# Editing a nanobody against an anti-sigma factor antagonist

The target is an anti-sigma factor antagonist from Eubacteriales Family XIII. Incertae Sedis.

Target sequence: MSLKIQSKFNEELEKWDFVAAGEVDISTAPQLRELLNGAYQEKKADILIHMDDLTYIDSTGLGVIIGAFGRMQENKNKITLINPKENIKKLLSITSLDRILCSEI

Starting nanobody, numbered sequentially along the chain: QVQLVESGGGLVQPGGSLRLSCVDSRSTSRYFVMNWYRQAPGKERELVAALYENGFTLYADSVKGRFTISRDNAKNTVYLQMRDLKPEDTAVYYCNLLITRGLEIGPWGQGTQVTVSS

The predicted pose of the binder on its target:
Amino acid sequence: MSLKIQSKFNEELEKWDFVAAGEVDISTAPQLRELLNGAYQEKKADILIHMDDLTYIDSTGLGVIIGAFGRMQENKNKITLINPKENIKKLLSITSLDRILCSEI
Amino acid sequence: QVQLVESGGGLVQPGGSLRLSCVDSRSTSRYFVMNWYRQAPGKERELVAALYENGFTLYADSVKGRFTISRDNAKNTVYLQMRDLKPEDTAVYYCNLLITRGLEIGPWGQGTQVTVSS
């Protein structure tokens, strides 16, 4: 199982752009957690996670995202998941996380 | 394995209160999210409230401020406290608990009827 994450602060949008590719599970979730927390500590802003190439995420990975989102509530910042694959969209729906982490219209 | 029993419904006047319970009689599993849904006659099932393992809650706009989802310290019971009930809250209420391992959808229970009428 492997996970590649690229992150960059988008100066124009004033938001973090994360690109996640591969799989998030118990073995790779710590990498995602550290990068999300580090970015938010560096600059308090909304986080966009581009998931076009993310093929798998489990409860551990979803828990990392919810944990980061919870920490961001103090500043009313949001995490938005962009272009999740169908299998992941289903997970977001059955967990009702699509209501919290939905893309802006 | 997972046997969900909803209870606590009944007939109540507008403005009244009820507390629904969802009991998992045989589970030792940890839940990622605990949901309450409701379904009125002729309508689709809709999410009412969700409680995530990290403590976050989500409510439908129609019940926000009136309903509270919570969990027993024993970890086997989920509650929906309903206050200021309105006729439009009339429905069969169902709980649905997703297990952390595998994020599996458990079977739906029979539900508990809530009827709000004067």

Every structure and binding effect described here is computed, with nothing measured.

## Trial 1: Y52F

The binder's Y52, in CDR2, packs against target I66 and L97 and hydrogen-bonds to the backbone of T95 and S96. Is Y52F bad news for binding?

Yes, predicted binding suffers badly, and no reliable pose emerges. Phenylalanine lacks the hydroxyl, which probably helps anchor the loop in this particular sequence.

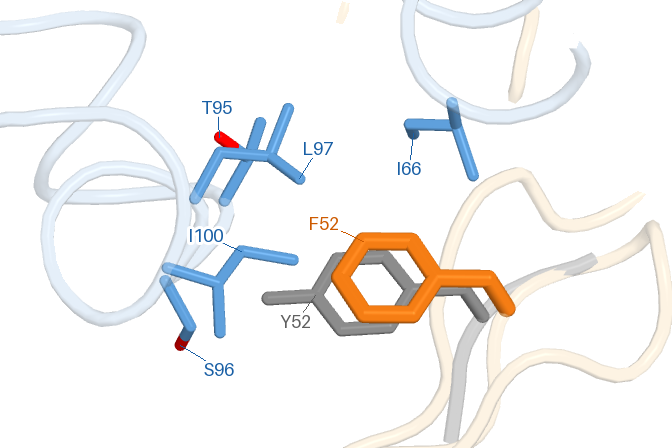
Y52F near target I66, T95, S96, L97 and I100, with the old side chain gray, the new one orange and target residues blue. In every panel, a dashed line is a polar contact in that particular model; only those that persist from model to model count as bonds in the text.

## Trial 2: L58Y

In CDR2, the binder's L58 rests against target R99 and I100. Would the binder bind better or worse after L58Y?

Neither, it should be similar. Tyrosine keeps only the I100 contact, so its extra bulk seems to add little here. The parent sequence, the best design so far, stays unchanged.

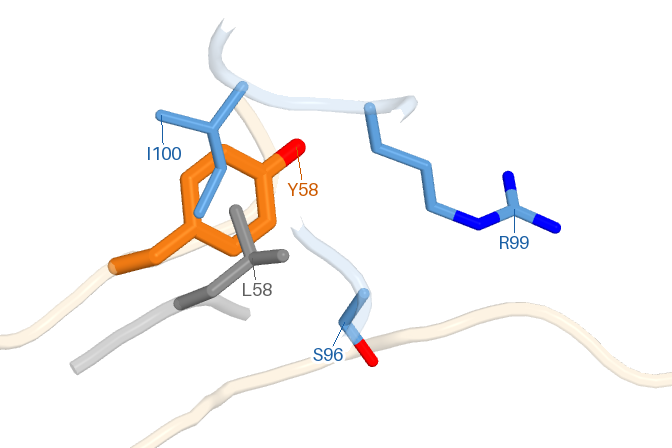
L58Y with target S96, R99 and I100.

## Trial 3: F32Q

The binder's F32, in CDR1, touches target L62, I66, T95 and L97. Does F32Q disrupt association with the target?

Yes, severely, in the prediction. The variant has no dependable pose, probably because a polar amide is a poor substitute for a ring on this largely hydrophobic patch.

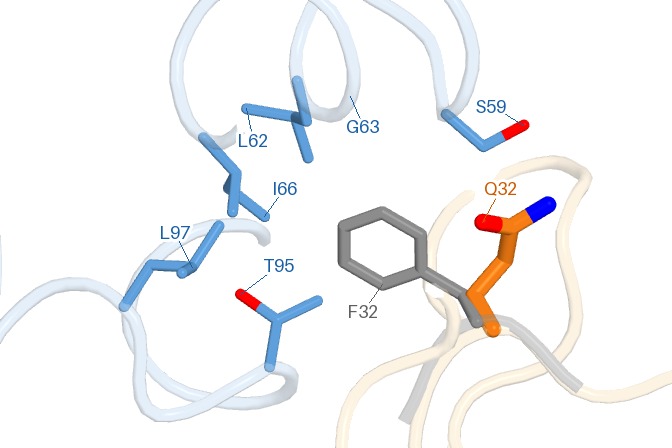
F32Q laid onto the earlier design's pose, near target L62, I66, T95 and L97.

## Trial 4: F32N

Is F32N, which puts a shorter amide in place of that same binder ring, bad news for binding?

Yes, modelled binding falls steeply, again without a trustworthy pose. Two amides of different lengths fare alike, suggesting that the patch needs a large nonpolar partner.

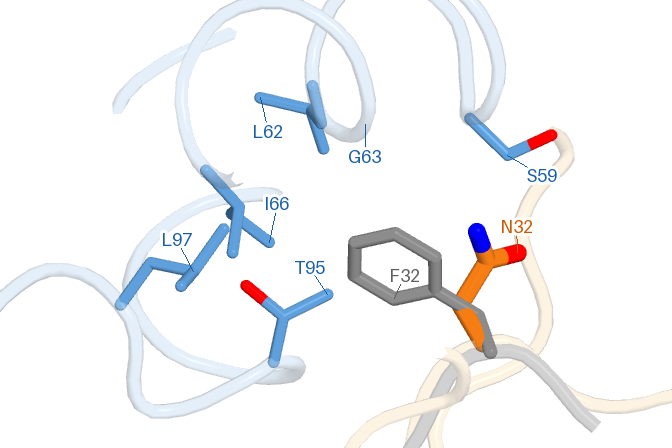
F32N laid onto the earlier design's pose, near target L62, I66, T95 and L97.

## Trial 5: Y52V

The binder's Y52 offers a ring to target I66 and L97 and hydrogen bonds to the nearby backbone. Would binding be better or worse after Y52V?

Far worse, the prediction says, with no convincing pose. Valine has no hydrogen-bonding group and is probably too short to replace the ring's packing.

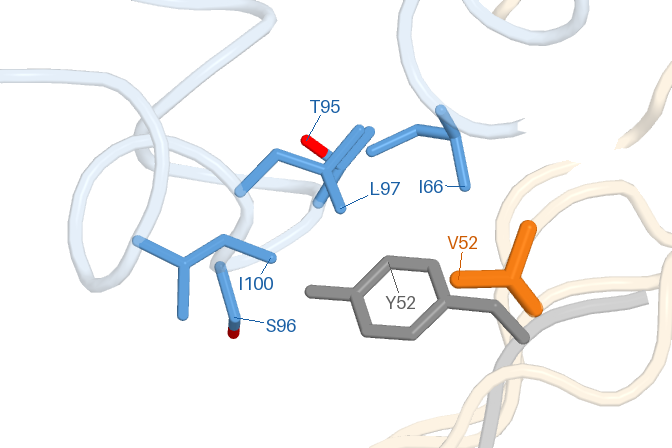
Y52V with target I66, T95, S96, L97 and I100.

## Trial 6: L98V

In CDR3, the binder's L98 lies against target I94 and T95. Does L98V disrupt association?

No, it is predicted to promote association, and V98 enters the parent sequence. Valine touches only I94, so added contact does not explain the gain. A smaller, β-branched residue may simply sit more comfortably at the base of the loop.

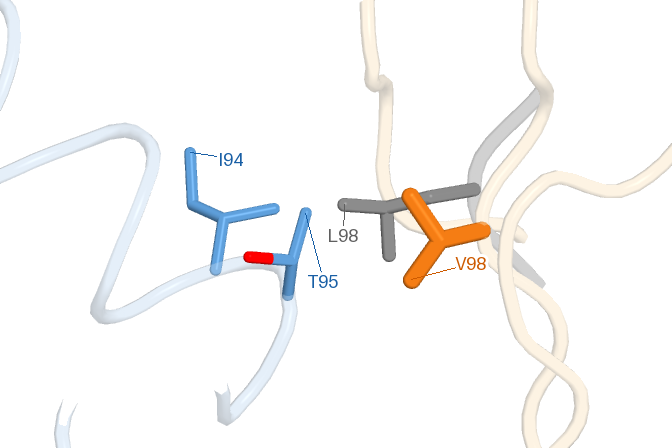
L98V with target I94 and T95.

## Trial 7: Y52F and L103G

The binder's Y52 still meets target I66, L97 and the T95 backbone, while its L103, in CDR3, contacts target S59, L91 and T95. Is Y52F with L103G bad news?

Yes, computed binding suffers greatly, and the pose is uncertain. Losing a hydroxyl and a whole leucine side chain may remove two supports, but this trial cannot divide the blame.

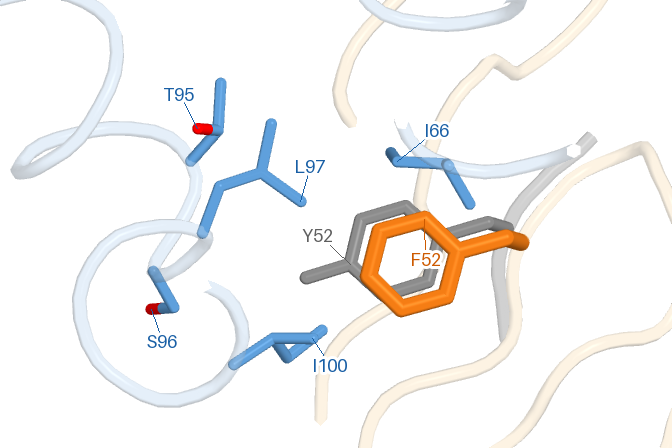
Y52F with target I66, T95, S96, L97 and I100.

## Trial 8: L58G

In the parent sequence, L58 now contacts only target I100. Would the binder bind better or worse after L58G?

Neither, it is expected to be similar, and the edit is not kept. Glycine only grazes I100, but binder N35 gains a hydrogen bond to target S96, and binder L47 picks up S96 and I100. These contacts may offset the missing side chain.

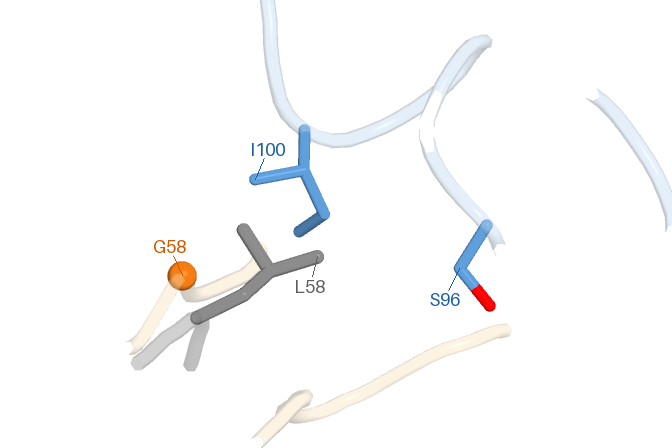
L58G with target S96 and I100.

## Trial 9: Y52F and L58Y

The binder's Y52 engages target I66, L97 and the T95 backbone, and its L58 touches target I100. Does combining Y52F with L58Y disrupt association?

No, predicted association improves, and both edits join the parent sequence. F52 loses the hydrogen bond but packs against I66, L97 and I100, while Y58 keeps I100. Binder N35 and Y37 now hydrogen-bond to target S96, which binder L47 also contacts.

These bonds may compensate for the missing hydroxyl. Neither edit helped alone in the starting design, and V98 is now present too, so the gain appears to depend on the combination.

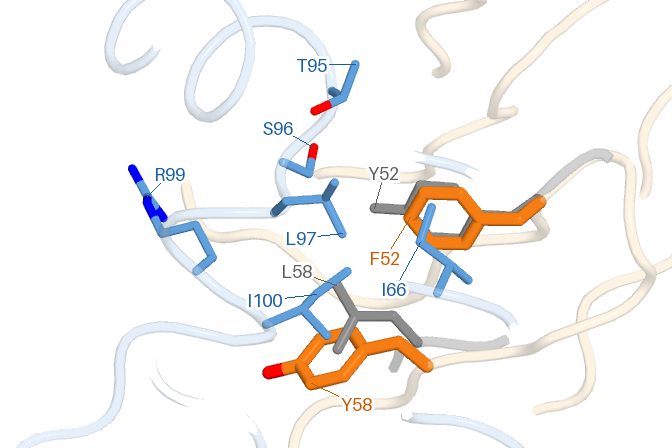
Y52F and L58Y with target I66, T95, S96, L97, R99 and I100.

## Trial 10: F52I

The binder's F52 spans target I66, L97 and I100. Is F52I bad news for binding?

Yes, predicted binding drops sharply. Isoleucine reaches only I66. Binder L47 loses target I100, and binder L103 trades target T95 for D58 and L62. Hydrophobicity seems insufficient without the ring's reach.

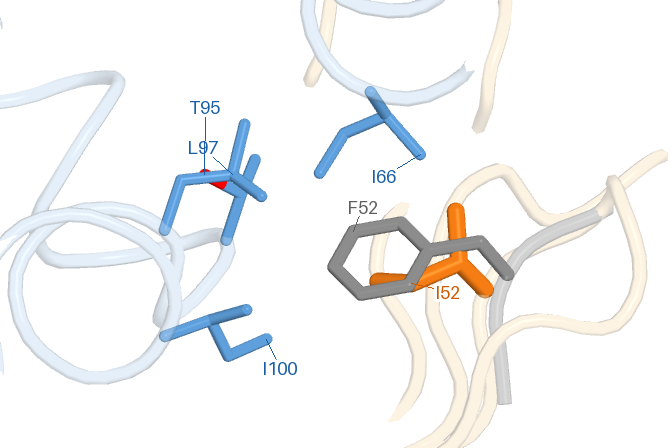
F52I with target I66, T95, L97 and I100.

## Trial 11: L103Y

The binder's L103 nestles among target S59, L91 and T95. Would binding be better or worse after L103Y?

Much worse, according to the model. Tyrosine makes no lasting contact with the target, perhaps because its long, rigid ring cannot fit where leucine does.

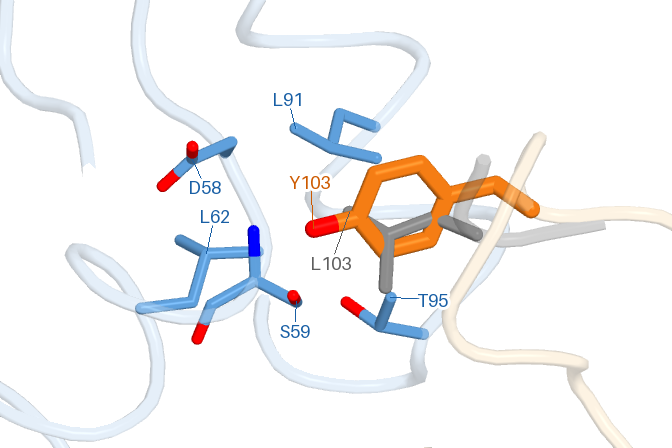
L103Y with target D58, S59, L62, L91 and T95.

## Trial 12: I105E

In the parent sequence, I105 in CDR3 only brushes target I94. Does I105E disrupt association?

No, association is predicted to strengthen, and E105 is carried forward. Glutamate grazes I94 just as lightly, so the contacts do not explain the gain. A charged side chain may suit a position mostly outside the interface.

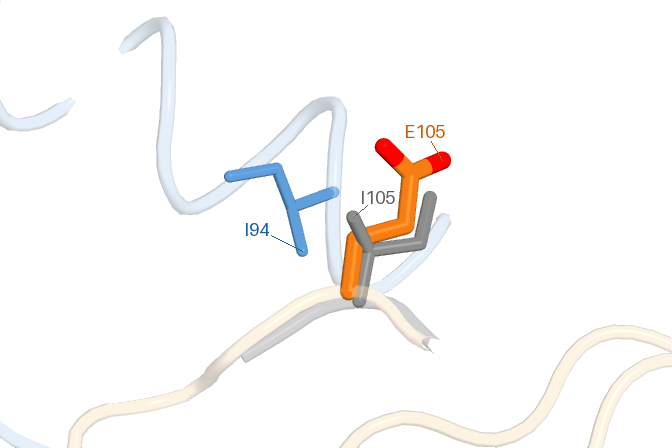
I105E with target I94.

## Trial 13: F56Y and L103R

The binder's F56, in CDR2, covers target I66, F69 and G70, and its L103 contacts target S59, L91 and T95. Is F56Y with L103R bad news?

Yes, modelled binding suffers heavily. Binder Y56 keeps all three partners, but R103 merely skims target Y56, I57, D58, L91 and I94, and binder F32 loses I66. The long, charged arginine is the likelier cause, although neither edit is tested alone.

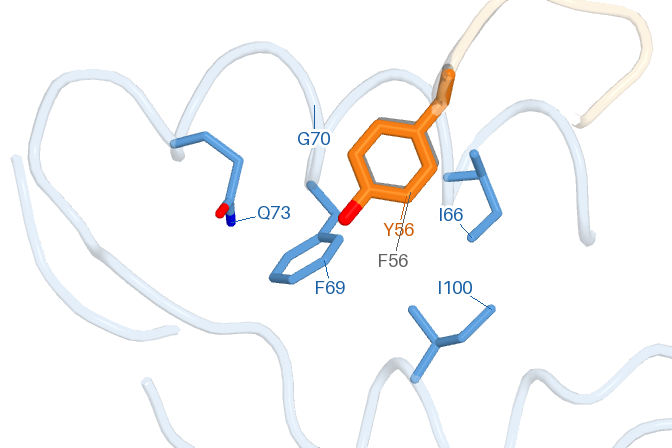
F56Y with target I66, F69, G70, Q73 and I100.

## Trial 14: F52V and F56Y

The binder's F52 and F56 share target I66, with F52 also reaching L97 and I100, and F56 reaching F69 and G70. Would binding be better or worse after F52V with F56Y?

Worse, by the prediction. Both new residues touch only I66. Binder L47 and V98 lose target I100 and I94 respectively, though binder L103 gains target L62. Shrinking position 52 probably contributes, as earlier trials suggest, but the effect of F56Y remains unresolved.

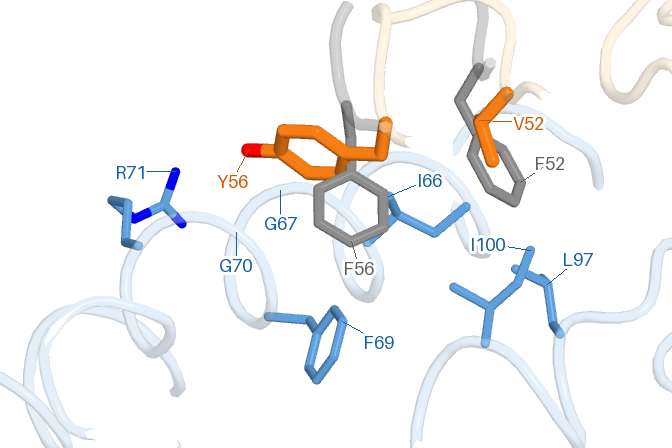
F52V and F56Y with target I66, G67, F69, G70, L97 and I100.

## Trial 15: F56W

The binder's F56 lies over target I66, F69 and G70. Does F56W disrupt association?

Yes, computed association weakens. Tryptophan keeps F69 and G70 and adds Q73 and I100, but leaves I66. The larger ring seems to exchange a central hydrophobic contact for less useful ones.

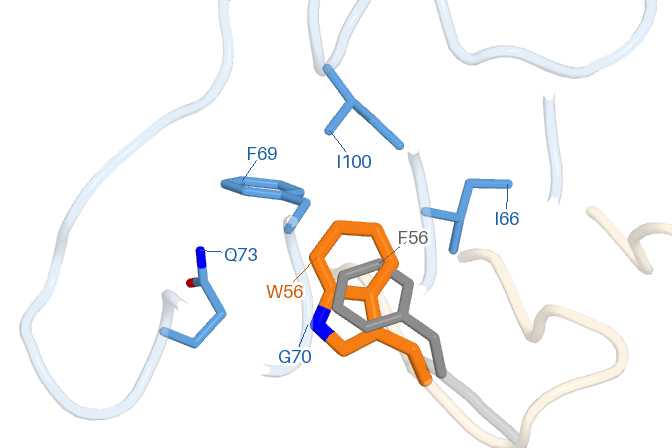
F56W with target I66, F69, G70, Q73 and I100.

## Trial 16: L103N

The binder's L103 fits against target S59, L91 and T95. Is L103N bad news for binding?

Yes, a large loss is predicted. Asparagine only brushes target L91 and I94, and binder F32 loses target I66, despite a new hydrogen bond from the binder's T100 backbone to target S59. Asparagine is close to leucine in size, so the site probably needs nonpolar character as well as fit.

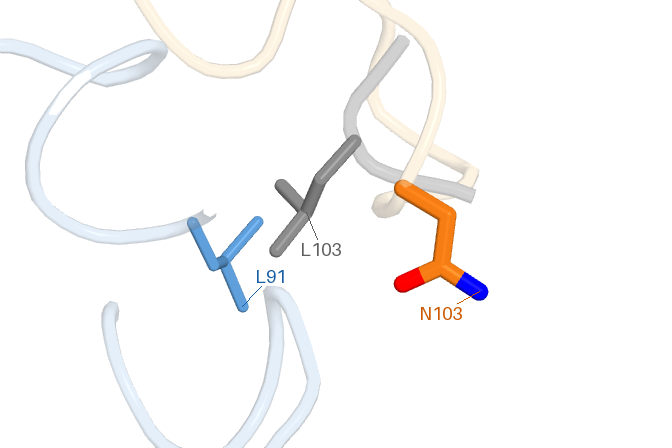
L103N with target L91, the old binder laid onto the new pose.

## Trial 17: F52W

The binder's F52 touches target I66, L97 and I100. Would binding be better or worse after F52W?

Worse, the model indicates. Tryptophan hydrogen-bonds to the target's T95 backbone and contacts S96, L97 and I100, but loses I66. Binder F32 swaps target G63 for L97 and binder Y58 gains target R99, while binder Y37 and L47 both lose their hold on S96. The bulkier ring may unsettle more than its hydrogen bond repays.

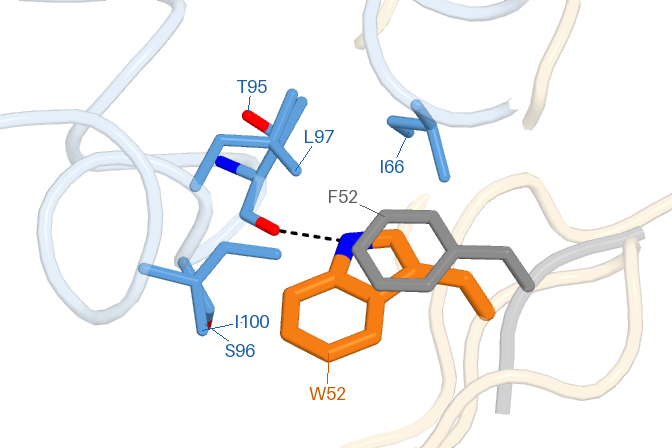
F52W with target I66, T95, S96, L97 and I100.

## Trial 18: T100N

The binder's T100, in CDR3, makes only glancing contact with target S59. Does T100N disrupt association?

No, predicted association is about the same, and the edit is not kept. Asparagine hydrogen-bonds to S59, but such a bond may gain little over bonding to water.

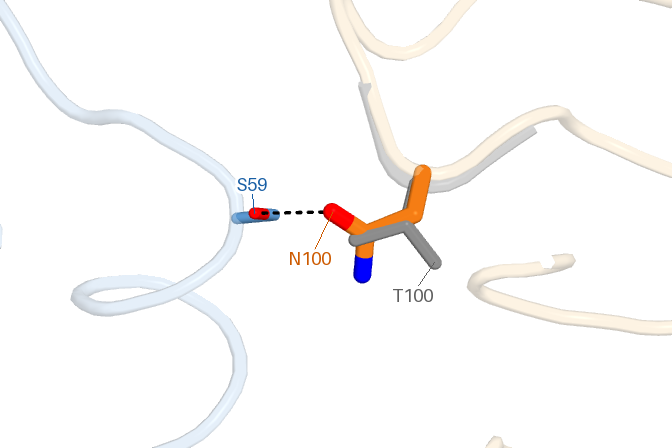
T100N with target S59.

## The resulting design

The best design carries Y52F, L58Y, L98V and I105E. It is predicted to bind far better than the starting nanobody, with a confidently modelled interface.

Final sequence: QVQLVESGGGLVQPGGSLRLSCVDSRSTSRYFVMNWYRQAPGKERELVAALFENGFTYYADSVKGRFTISRDNAKNTVYLQMRDLKPEDTAVYYCNLVITRGLEEGPWGQGTQVTVSS

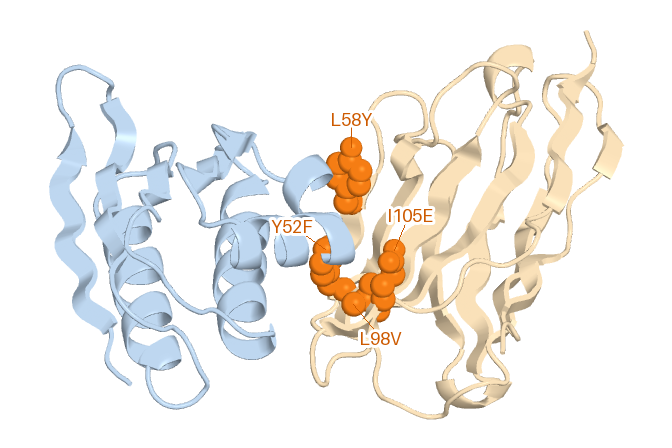
The whole final complex, with the target pale blue, the binder pale orange and side chains that differ from the start as orange spheres.

## What this target wants from a binder

The predictions favor nonpolar side chains fitted closely to the target's helices. Three binder phenylalanines converge on target I66: F32 also covers S59, L62, G63 and T95, F52 reaches L97 and I100, and F56 lies over F69 and G70. Binder L103 supplies compact hydrophobic packing against target S59, L91 and T95.

Beside this core, the favored design hydrogen-bonds to the target's loop residue S96 through binder N35 and Y37, with binder L47 packing alongside. Phenylalanine at binder position 52 is favored only in the company of Y58 and V98, and the starting design needs tyrosine there. Valine is preferred to leucine at binder position 98, and glutamate to isoleucine at 105, while 58 and 100 tolerate the single edits tried.

On the binder, the predictions argue against amides at 32, aliphatic residues at 52, tryptophan at 52 or 56, and tyrosine or asparagine at 103. Glycine and arginine at 103 are also suspect, though tested only alongside other edits. Extra contacts or hydrogen bonds do not appear to repay the loss of packing on target I66.